The target is a Crp/Fnr family transcriptional regulator from Hyphomicrobiales: MSLDDDIAFFRQVPLFAALDKEAVRILAIGAETRSFQSGSILFYAGELADGGYIVLEGSLSLESGTYAEDKGRVVGPGTLIGELAMLTDMVWQFTAVAREPVTVVRVTRNLFRKMLEGYPAAAVALRDLFAKRLDGWQGELNAVKKMMEKGSR

The starting design is a 68-residue minibinder: SDEDIIEKLYVIITSLLNNKKLSEEQQQILNELLEEAKKIEDDDPDPDSSIIAIIVALVVALKIMEDV

Structure prediction before any mutation:
């Protein structure tokens, strides 16, 4: 209910935990809460994504639509969906369906960029976080490369 | 540092461009990203605006890696 409670909720998300309190406050003030009934579709795979969602209450099914087991992943409170969509143009890779009444918090790309422009320390923290992830991918690429060089093609 | 991160971007982008699984659109995006990284390295009149461009470049690279 309070802004402090909203900030604490946001900081449960690993991405936002890397940001200082002042940056998170900007997100909490500008974010939009939305509620959906059971069975409602928040977005379809292939639609343009202009931001992320954080599940506040309830749960969503993230469905690729490919198989009989396409109940997909179920995500609940504290989950951020569309982390990269807050920063760059992309399309949803999956359809999000409310499995039960769900409340989400929407953080648009415009809001997130505004926060980064206003808080250089937050931008530095985020740069370092994503650079660290890229380092992980670089290590995996090198390992796969070595395996391919040893093995038959 | 920003220079170290730009170098990592260059290495990752060139590695991805050698990947046969990329669509023509993904290749175009990566080539544009490579050009942007070179511009950031050569011209940095405002550290704050450069850092956001670096973040977006990192995110675009990560997005393409997820798709591959």

The site is largely helical, with hydrophobic target residues such as Leu87, Phe130, Leu134 and Trp137 among charged ones such as Arg127 and Asp135. The binder meets it with its first and third helices. Residues numbered up to 68 below are the binder's, and higher numbers are the target's.

All structures and outcomes here are computed predictions, and none has been measured. Each trial mutates the incumbent, the best design so far, and is compared with it.

## Trial 1

With glutamate in place of Met65 and aspartate in place of Glu66, is binding tighter or looser?

Neither: predicted binding is about the same, and the incumbent stays. Met65, on the third helix, packs against Trp137 and Leu141, whereas glutamate finds no lasting partner. Position 66 only grazes Leu84 either way. The pose also changes, so the tie says little about the lost packing.

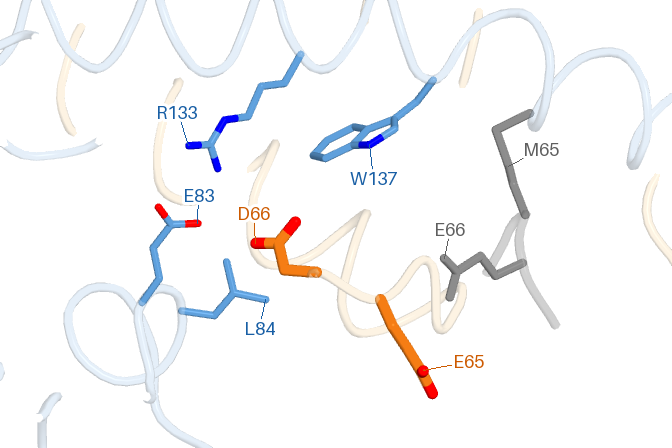
Glu65 and Asp66 near Leu84 and Trp137, with the old binder laid onto the new pose; old side chains are gray, new ones orange and target residues blue. Each close-up shows one of several predicted models, with close polar atoms joined by dashes; the text counts only contacts that most of the models share.

## Trial 2

How do phenylalanines in place of Ile51 and Met65 alter the interaction?

The predicted interaction is greatly diminished, and both are dropped. Ile51, on the third helix, fits against Ala123, Val124 and Arg127, and the variant has no reliable pose. A ring may be too bulky there, though either mutation could be responsible.

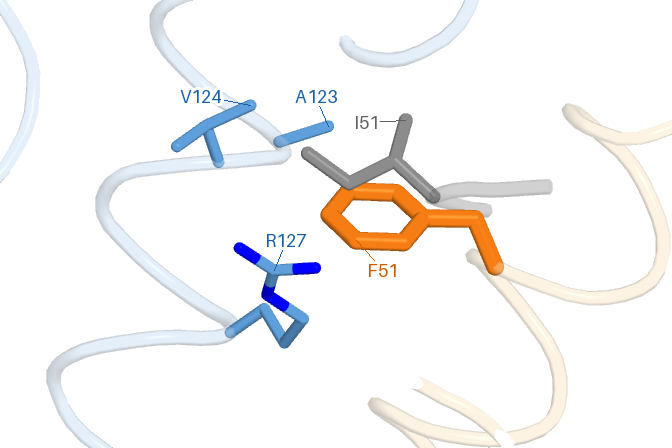
Phenylalanine in place of Ile51, near Ala123, Val124 and Arg127.

## Trial 3

Would glycine in place of Ser15 mature affinity?

No, predicted affinity stays flat, and serine remains. This first-helix serine only brushes Leu141 and glycine makes no steady contact, so there seems little to lose.

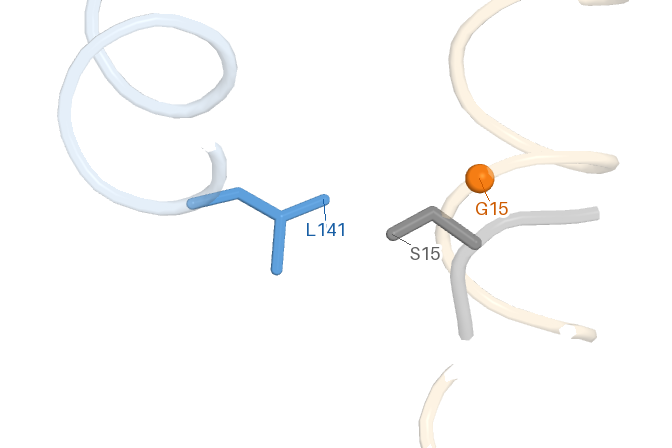
Glycine in place of Ser15, near Leu141.

## Trial 4

What follows from phenylalanine in place of Asp48 and tyrosine in place of Leu62?

Predicted binding becomes weaker, so neither is kept. On the third helix, Asp48 has no regular partner, while Leu62 nestles against Phe130, Arg133 and Leu134. The new pose is uncertain, but crowding by tyrosine is a plausible cause.

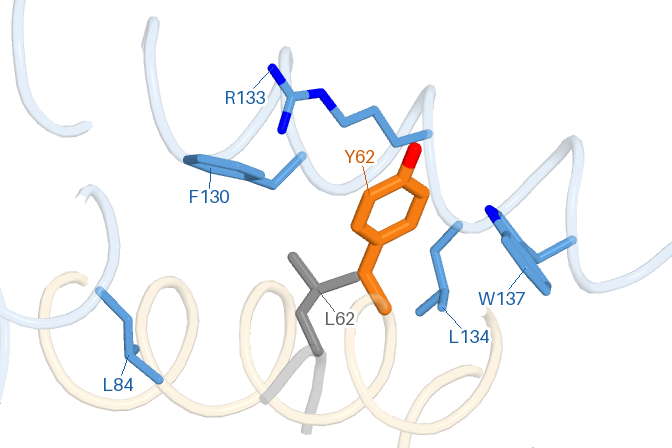
Tyrosine in place of Leu62, near Phe130, Arg133 and Leu134.

## Trial 5

How does the complex fare with tyrosine in place of Ile12 and valine in place of Ile52?

Its formation is predicted to be strongly disfavoured, and the incumbent stands. Ile12, on the first helix, lies against Leu134 and Gln138; Ile52, on the third, meets Leu116 and Glu117. Without a dependable pose, added bulk at one cannot be separated from lost reach at the other.

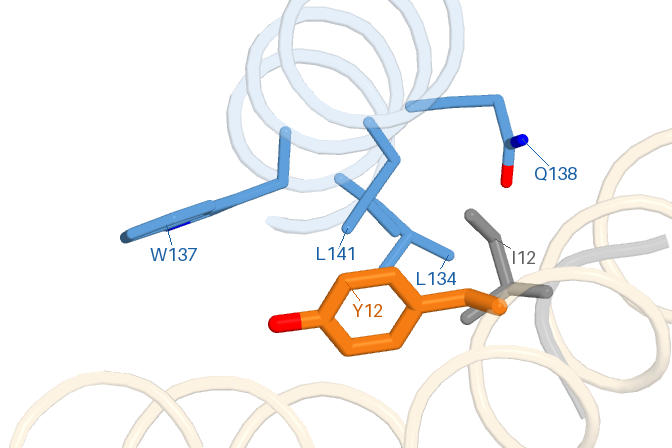
Tyrosine in place of Ile12, near Leu134 and Gln138.

## Trial 6

Does the binder hold more tightly with glutamate in place of Ile5 and aspartate in place of Leu58?

It is predicted to hold far more loosely, and both are discarded. Ile5 and Leu58 converge on Arg127 and Ala131 from the two helices, with Leu58 also touching Phe130. No convincing pose emerges. Burying carboxylates probably costs more than the nearby arginine can repay.

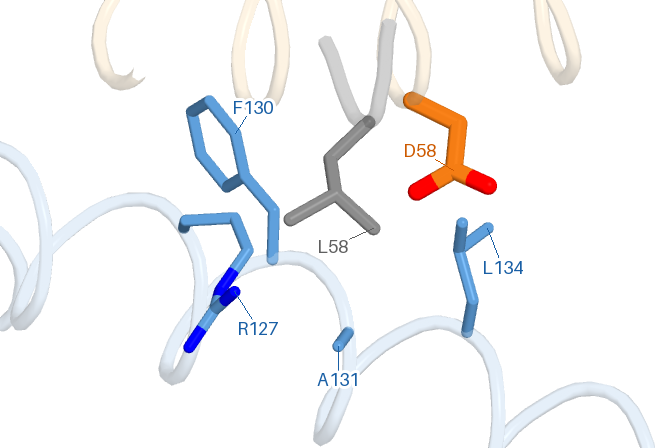
Aspartate in place of Leu58, near Arg127, Phe130 and Ala131.

## Trial 7

How do isoleucine in place of Leu9 and leucine in place of Met65 affect the interaction?

They leave the predicted interaction about unaltered and are not adopted. On the first helix, Ile9 only skims Leu134, where Leu9 packs. Leu65 retains methionine's contacts with Trp137 and Leu141. A small loss and a small gain could be cancelling.

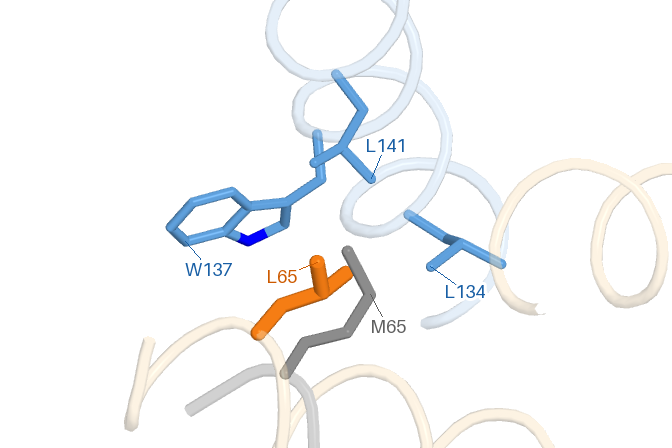
Leucine in place of Met65, near Leu134, Trp137 and Leu141.

## Trial 8

Is leucine in place of Ile52 an affinity-maturing change?

No, it erodes predicted affinity, and isoleucine stays. The packing against Leu116 and Glu117 gives way to an uncertain pose. Since the two side chains are isomers, this spot appears sensitive to shape as well as hydrophobicity.

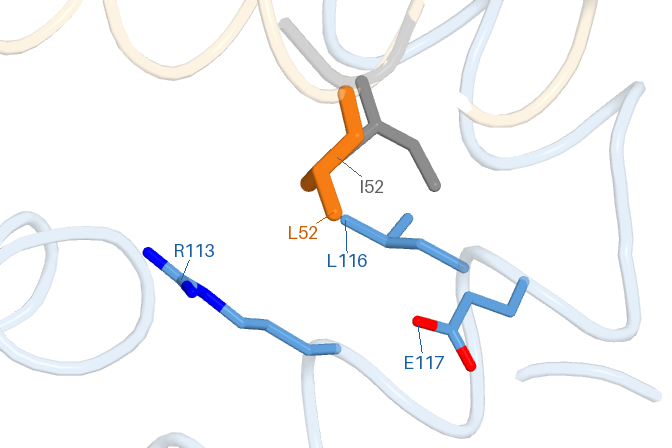
Leucine in place of Ile52, near Arg113, Leu116 and Glu117.

## Trial 9

What consequence do methionine in place of Ile5 and glutamine in place of Leu9 have?

Predicted binding becomes much weaker, and both are rejected. The original pair covers Arg127, Ala131 and Leu134; the variant cannot be placed with confidence. A polar amide may suit Leu134 poorly, but flexible methionine could also contribute.

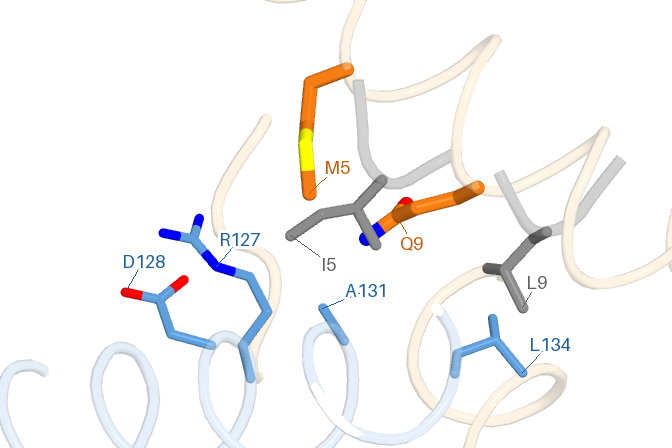
Met5 and Gln9 near Arg127, Ala131 and Leu134, with the variant laid onto the earlier pose.

## Trial 10

What does tryptophan in place of Ile51 do to complex formation?

Formation is predicted to be strongly disfavoured, so isoleucine remains. No trustworthy pose survives this single mutation. As with phenylalanine in trial 2, the space beside Ala123, Val124 and Arg127 seems too tight for a ring.

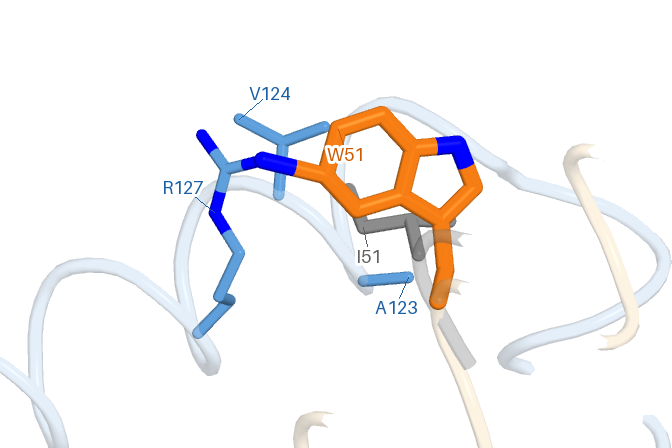
Tryptophan in place of Ile51, near Ala123, Val124 and Arg127.

## Trial 11

Is binding tighter or looser with asparagine in place of Lys8 and phenylalanine in place of Leu62?

It is predicted to be far looser, and neither is retained. Neutral asparagine cannot reproduce the first-helix salt bridge from Lys8 to Asp135, and phenylalanine enlarges the side chain facing Phe130 and Leu134. Either might explain the unresolved pose.

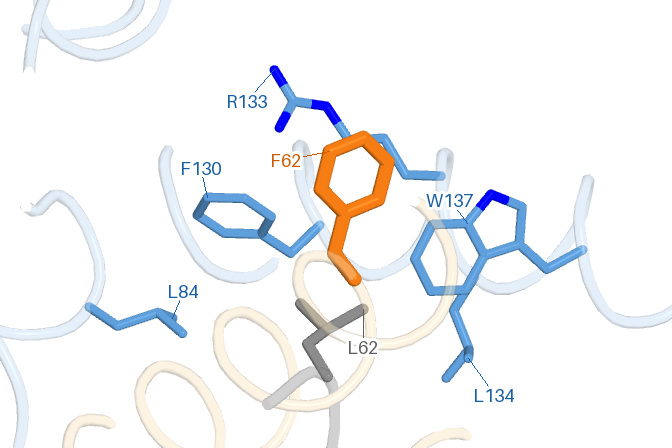
Phenylalanine in place of Leu62, near Phe130, Arg133 and Leu134.

## Trial 12

How do tyrosine in place of Asn19 and valine in place of Ile51 alter the interaction?

The predicted interaction is enhanced, making this the incumbent. Smaller Val51 keeps the contacts with Ala123, Val124 and Arg127. Tyr19, on the first helix, grazes Val144, where asparagine had no steady partner. Leu16 also gains packing on Leu141, and Ile52 on Arg113. The binder may sit more snugly, though neither mutation can claim sole credit.

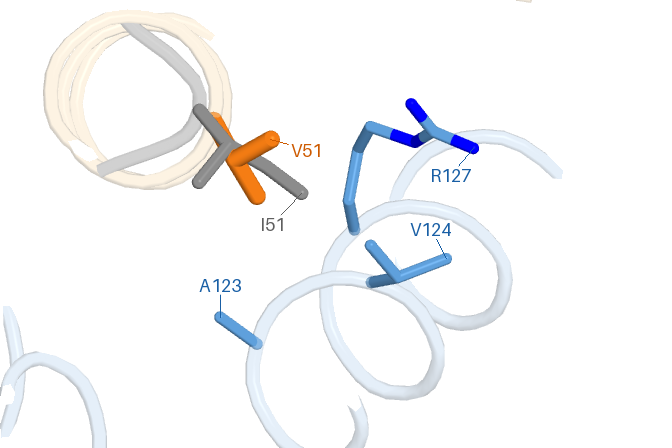
Valine in place of Ile51, near Ala123, Val124 and Arg127.

## Trial 13

Would phenylalanine in place of Leu62 and leucine in place of Met65 mature affinity?

No, predicted affinity falls sharply, and both are set aside. The pose is unreliable. Leu65 was tolerated in trial 7, whereas every variant with a ring at 62 has lost ground, suggesting limited room beside Phe130, Arg133 and Leu134.

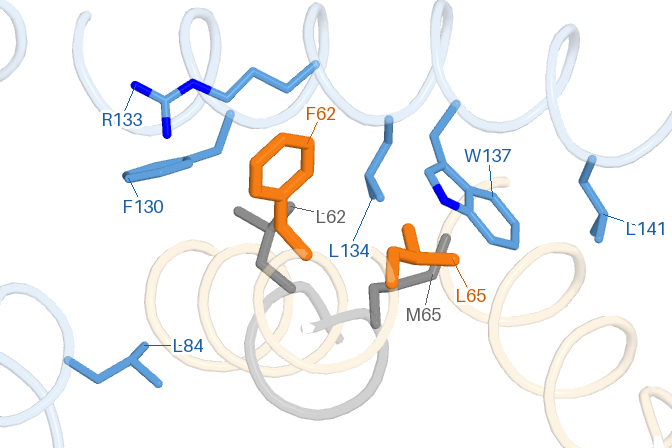
Phe62 and Leu65 near Phe130, Leu134, Trp137 and Leu141.

## Trial 14

What follows from isoleucine in place of Ser15 and phenylalanine in place of Lys20?

Predicted binding becomes stronger, and both are carried forward. Ile15 packs against Leu141 and Lys145, which serine only brushed. In the adjoining loop, Phe20 covers Leu141 and Val144, where lysine had no lasting contact. Tyr19 now packs against Glu149 and hydrogen-bonds to it, although Leu16 and Ile52 lose their recent gains. Covering more nonpolar surface probably outweighs those losses.

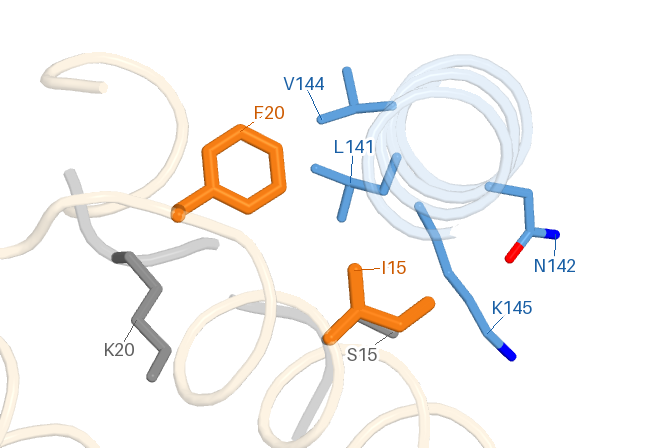
Ile15 and Phe20 near Leu141, Val144 and Lys145.

## Trial 15

How does the complex fare with aspartate in place of Ser1 and alanine in place of Ile15?

Its formation is predicted to be disfavoured, and the incumbent holds. Position 1, at the chain's tip, has no steady contact either way. Alanine loses the packing against Leu141 and Lys145, and Tyr19 stops packing on Glu149, so the shortened side chain is the likelier cause.

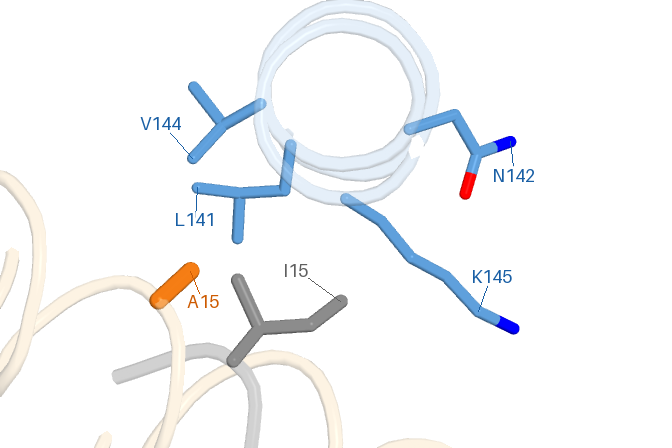
Alanine in place of Ile15, near Leu141 and Lys145.

## Trial 16

Does the binder hold more tightly with arginine in place of Leu9 and asparagine in place of Leu58?

It is predicted to hold much more loosely, so both leucines stay. Both touch Leu134, and Leu58 also meets Arg127, Phe130 and Ala131. The variant has no credible pose. As in trials 6 and 9, polar groups seem ill suited to this hydrophobic centre.

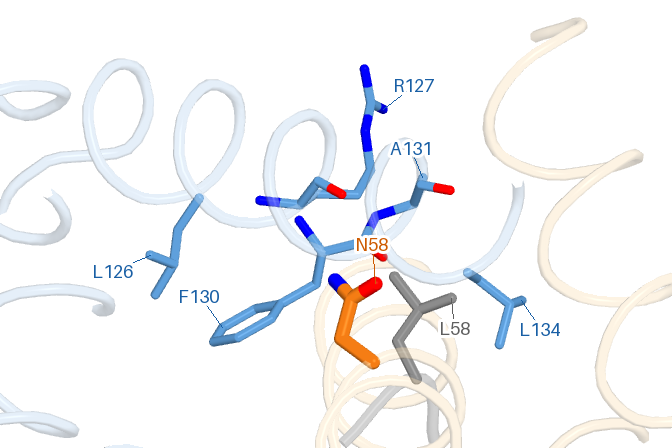
Asparagine in place of Leu58, near Phe130, Ala131 and Leu134, with the variant laid onto the earlier pose.

## Trial 17

How does phenylalanine in place of Met65 alter the interaction?

The predicted interaction is diminished, and methionine remains. Met65 now lies against Leu134 and Trp137, while the ring packs against Trp137 and Leu141. These contacts alone do not explain the decline.

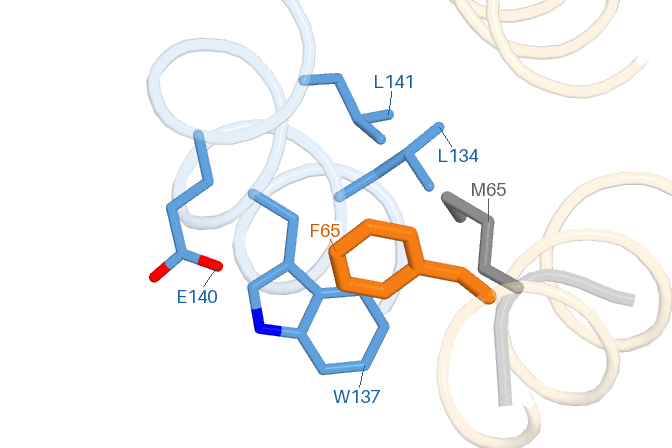
Phenylalanine in place of Met65, near Leu134, Trp137 and Leu141.

## Trial 18

Is leucine in place of Met65 an affinity-maturing change?

Yes, predicted affinity improves, and Leu65 joins the incumbent. It trades Leu134 for Leu141 and keeps Trp137, while Ile52 regains Arg113. Phenylalanine had the same partners, so leucine's compact shape may be what counts. The tie in trial 7 involved a second mutation and an earlier design.

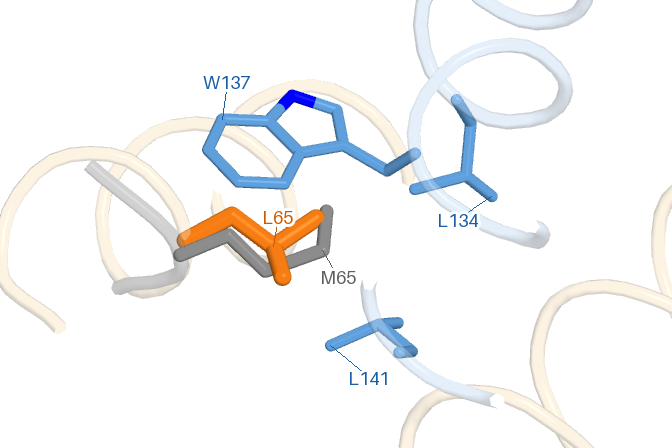
Leucine in place of Met65, near Leu134, Trp137 and Leu141.

## Trial 19

What consequence do serine in place of Ile12 and alanine in place of Val59 have?

Predicted binding becomes stronger, and both are kept. Ser12 exchanges packing against Leu134 and Leu141 for a hydrogen bond to Gln138. On the third helix, Ala59 keeps Phe130 but gives up Leu84, Leu87 and Thr88. Val56 takes over the last two, and Leu16 regains Leu141, while Leu58 loses Arg127. Smaller side chains may let their neighbours settle closer, but neither mutation is tested alone.

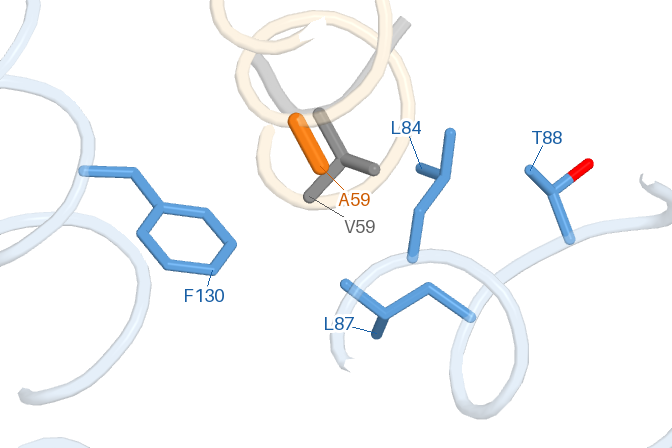
Alanine in place of Val59, near Leu84, Leu87, Thr88 and Phe130.

## The final design

The design from trial 19 is the best overall, predicted to bind far better than the start and with a confidently modelled interface: SDEDIIEKLYVSITILLNYFKLSEEQQQILNELLEEAKKIEDDDPDPDSSVIAIIVALAVALKILEDV

It carries the mutations to Ser12, Ile15, Tyr19, Phe20, Val51, Ala59 and Leu65.

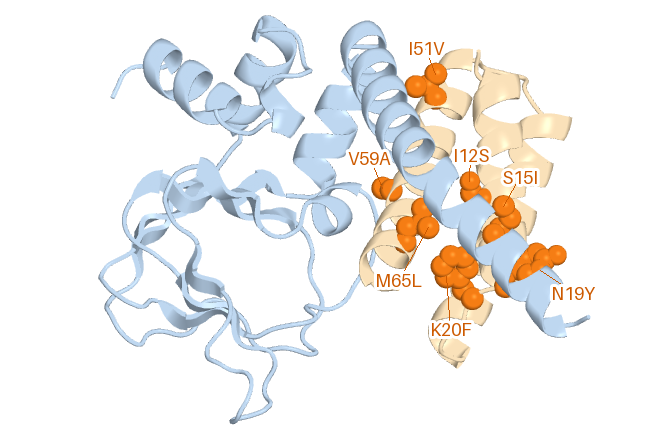
The final complex, with the target pale blue, the binder pale orange and side chains that differ from the start as orange spheres.

## What this target wants

The predictions favour an aliphatic core, with the binder's Ile5, Ile55, Leu58 and Leu62 covering the target's surface from Arg127 to Leu134. They favour valine at 51, isoleucine at 52 and leucine at 65, along with small Ser12 and Ala59 as a pair.

Around the target's Leu141 to Glu149, they favour larger side chains: Ile15, Tyr19 and Phe20. Polar contacts complete the modelled interface, with salt bridges from Asp2 to Arg127 and Lys8 to Asp135, and hydrogen bonds from Ser12 to Gln138 and Tyr19 to Glu149, though none is tested in isolation.

The predictions argue against rings at 51, 62 and 65, leucine at 52, alanine at 15, and polar or charged residues at 5, 9 and 58. The warnings for 51, 52 and 65 rest on single mutations, while the others are inferred from pairs.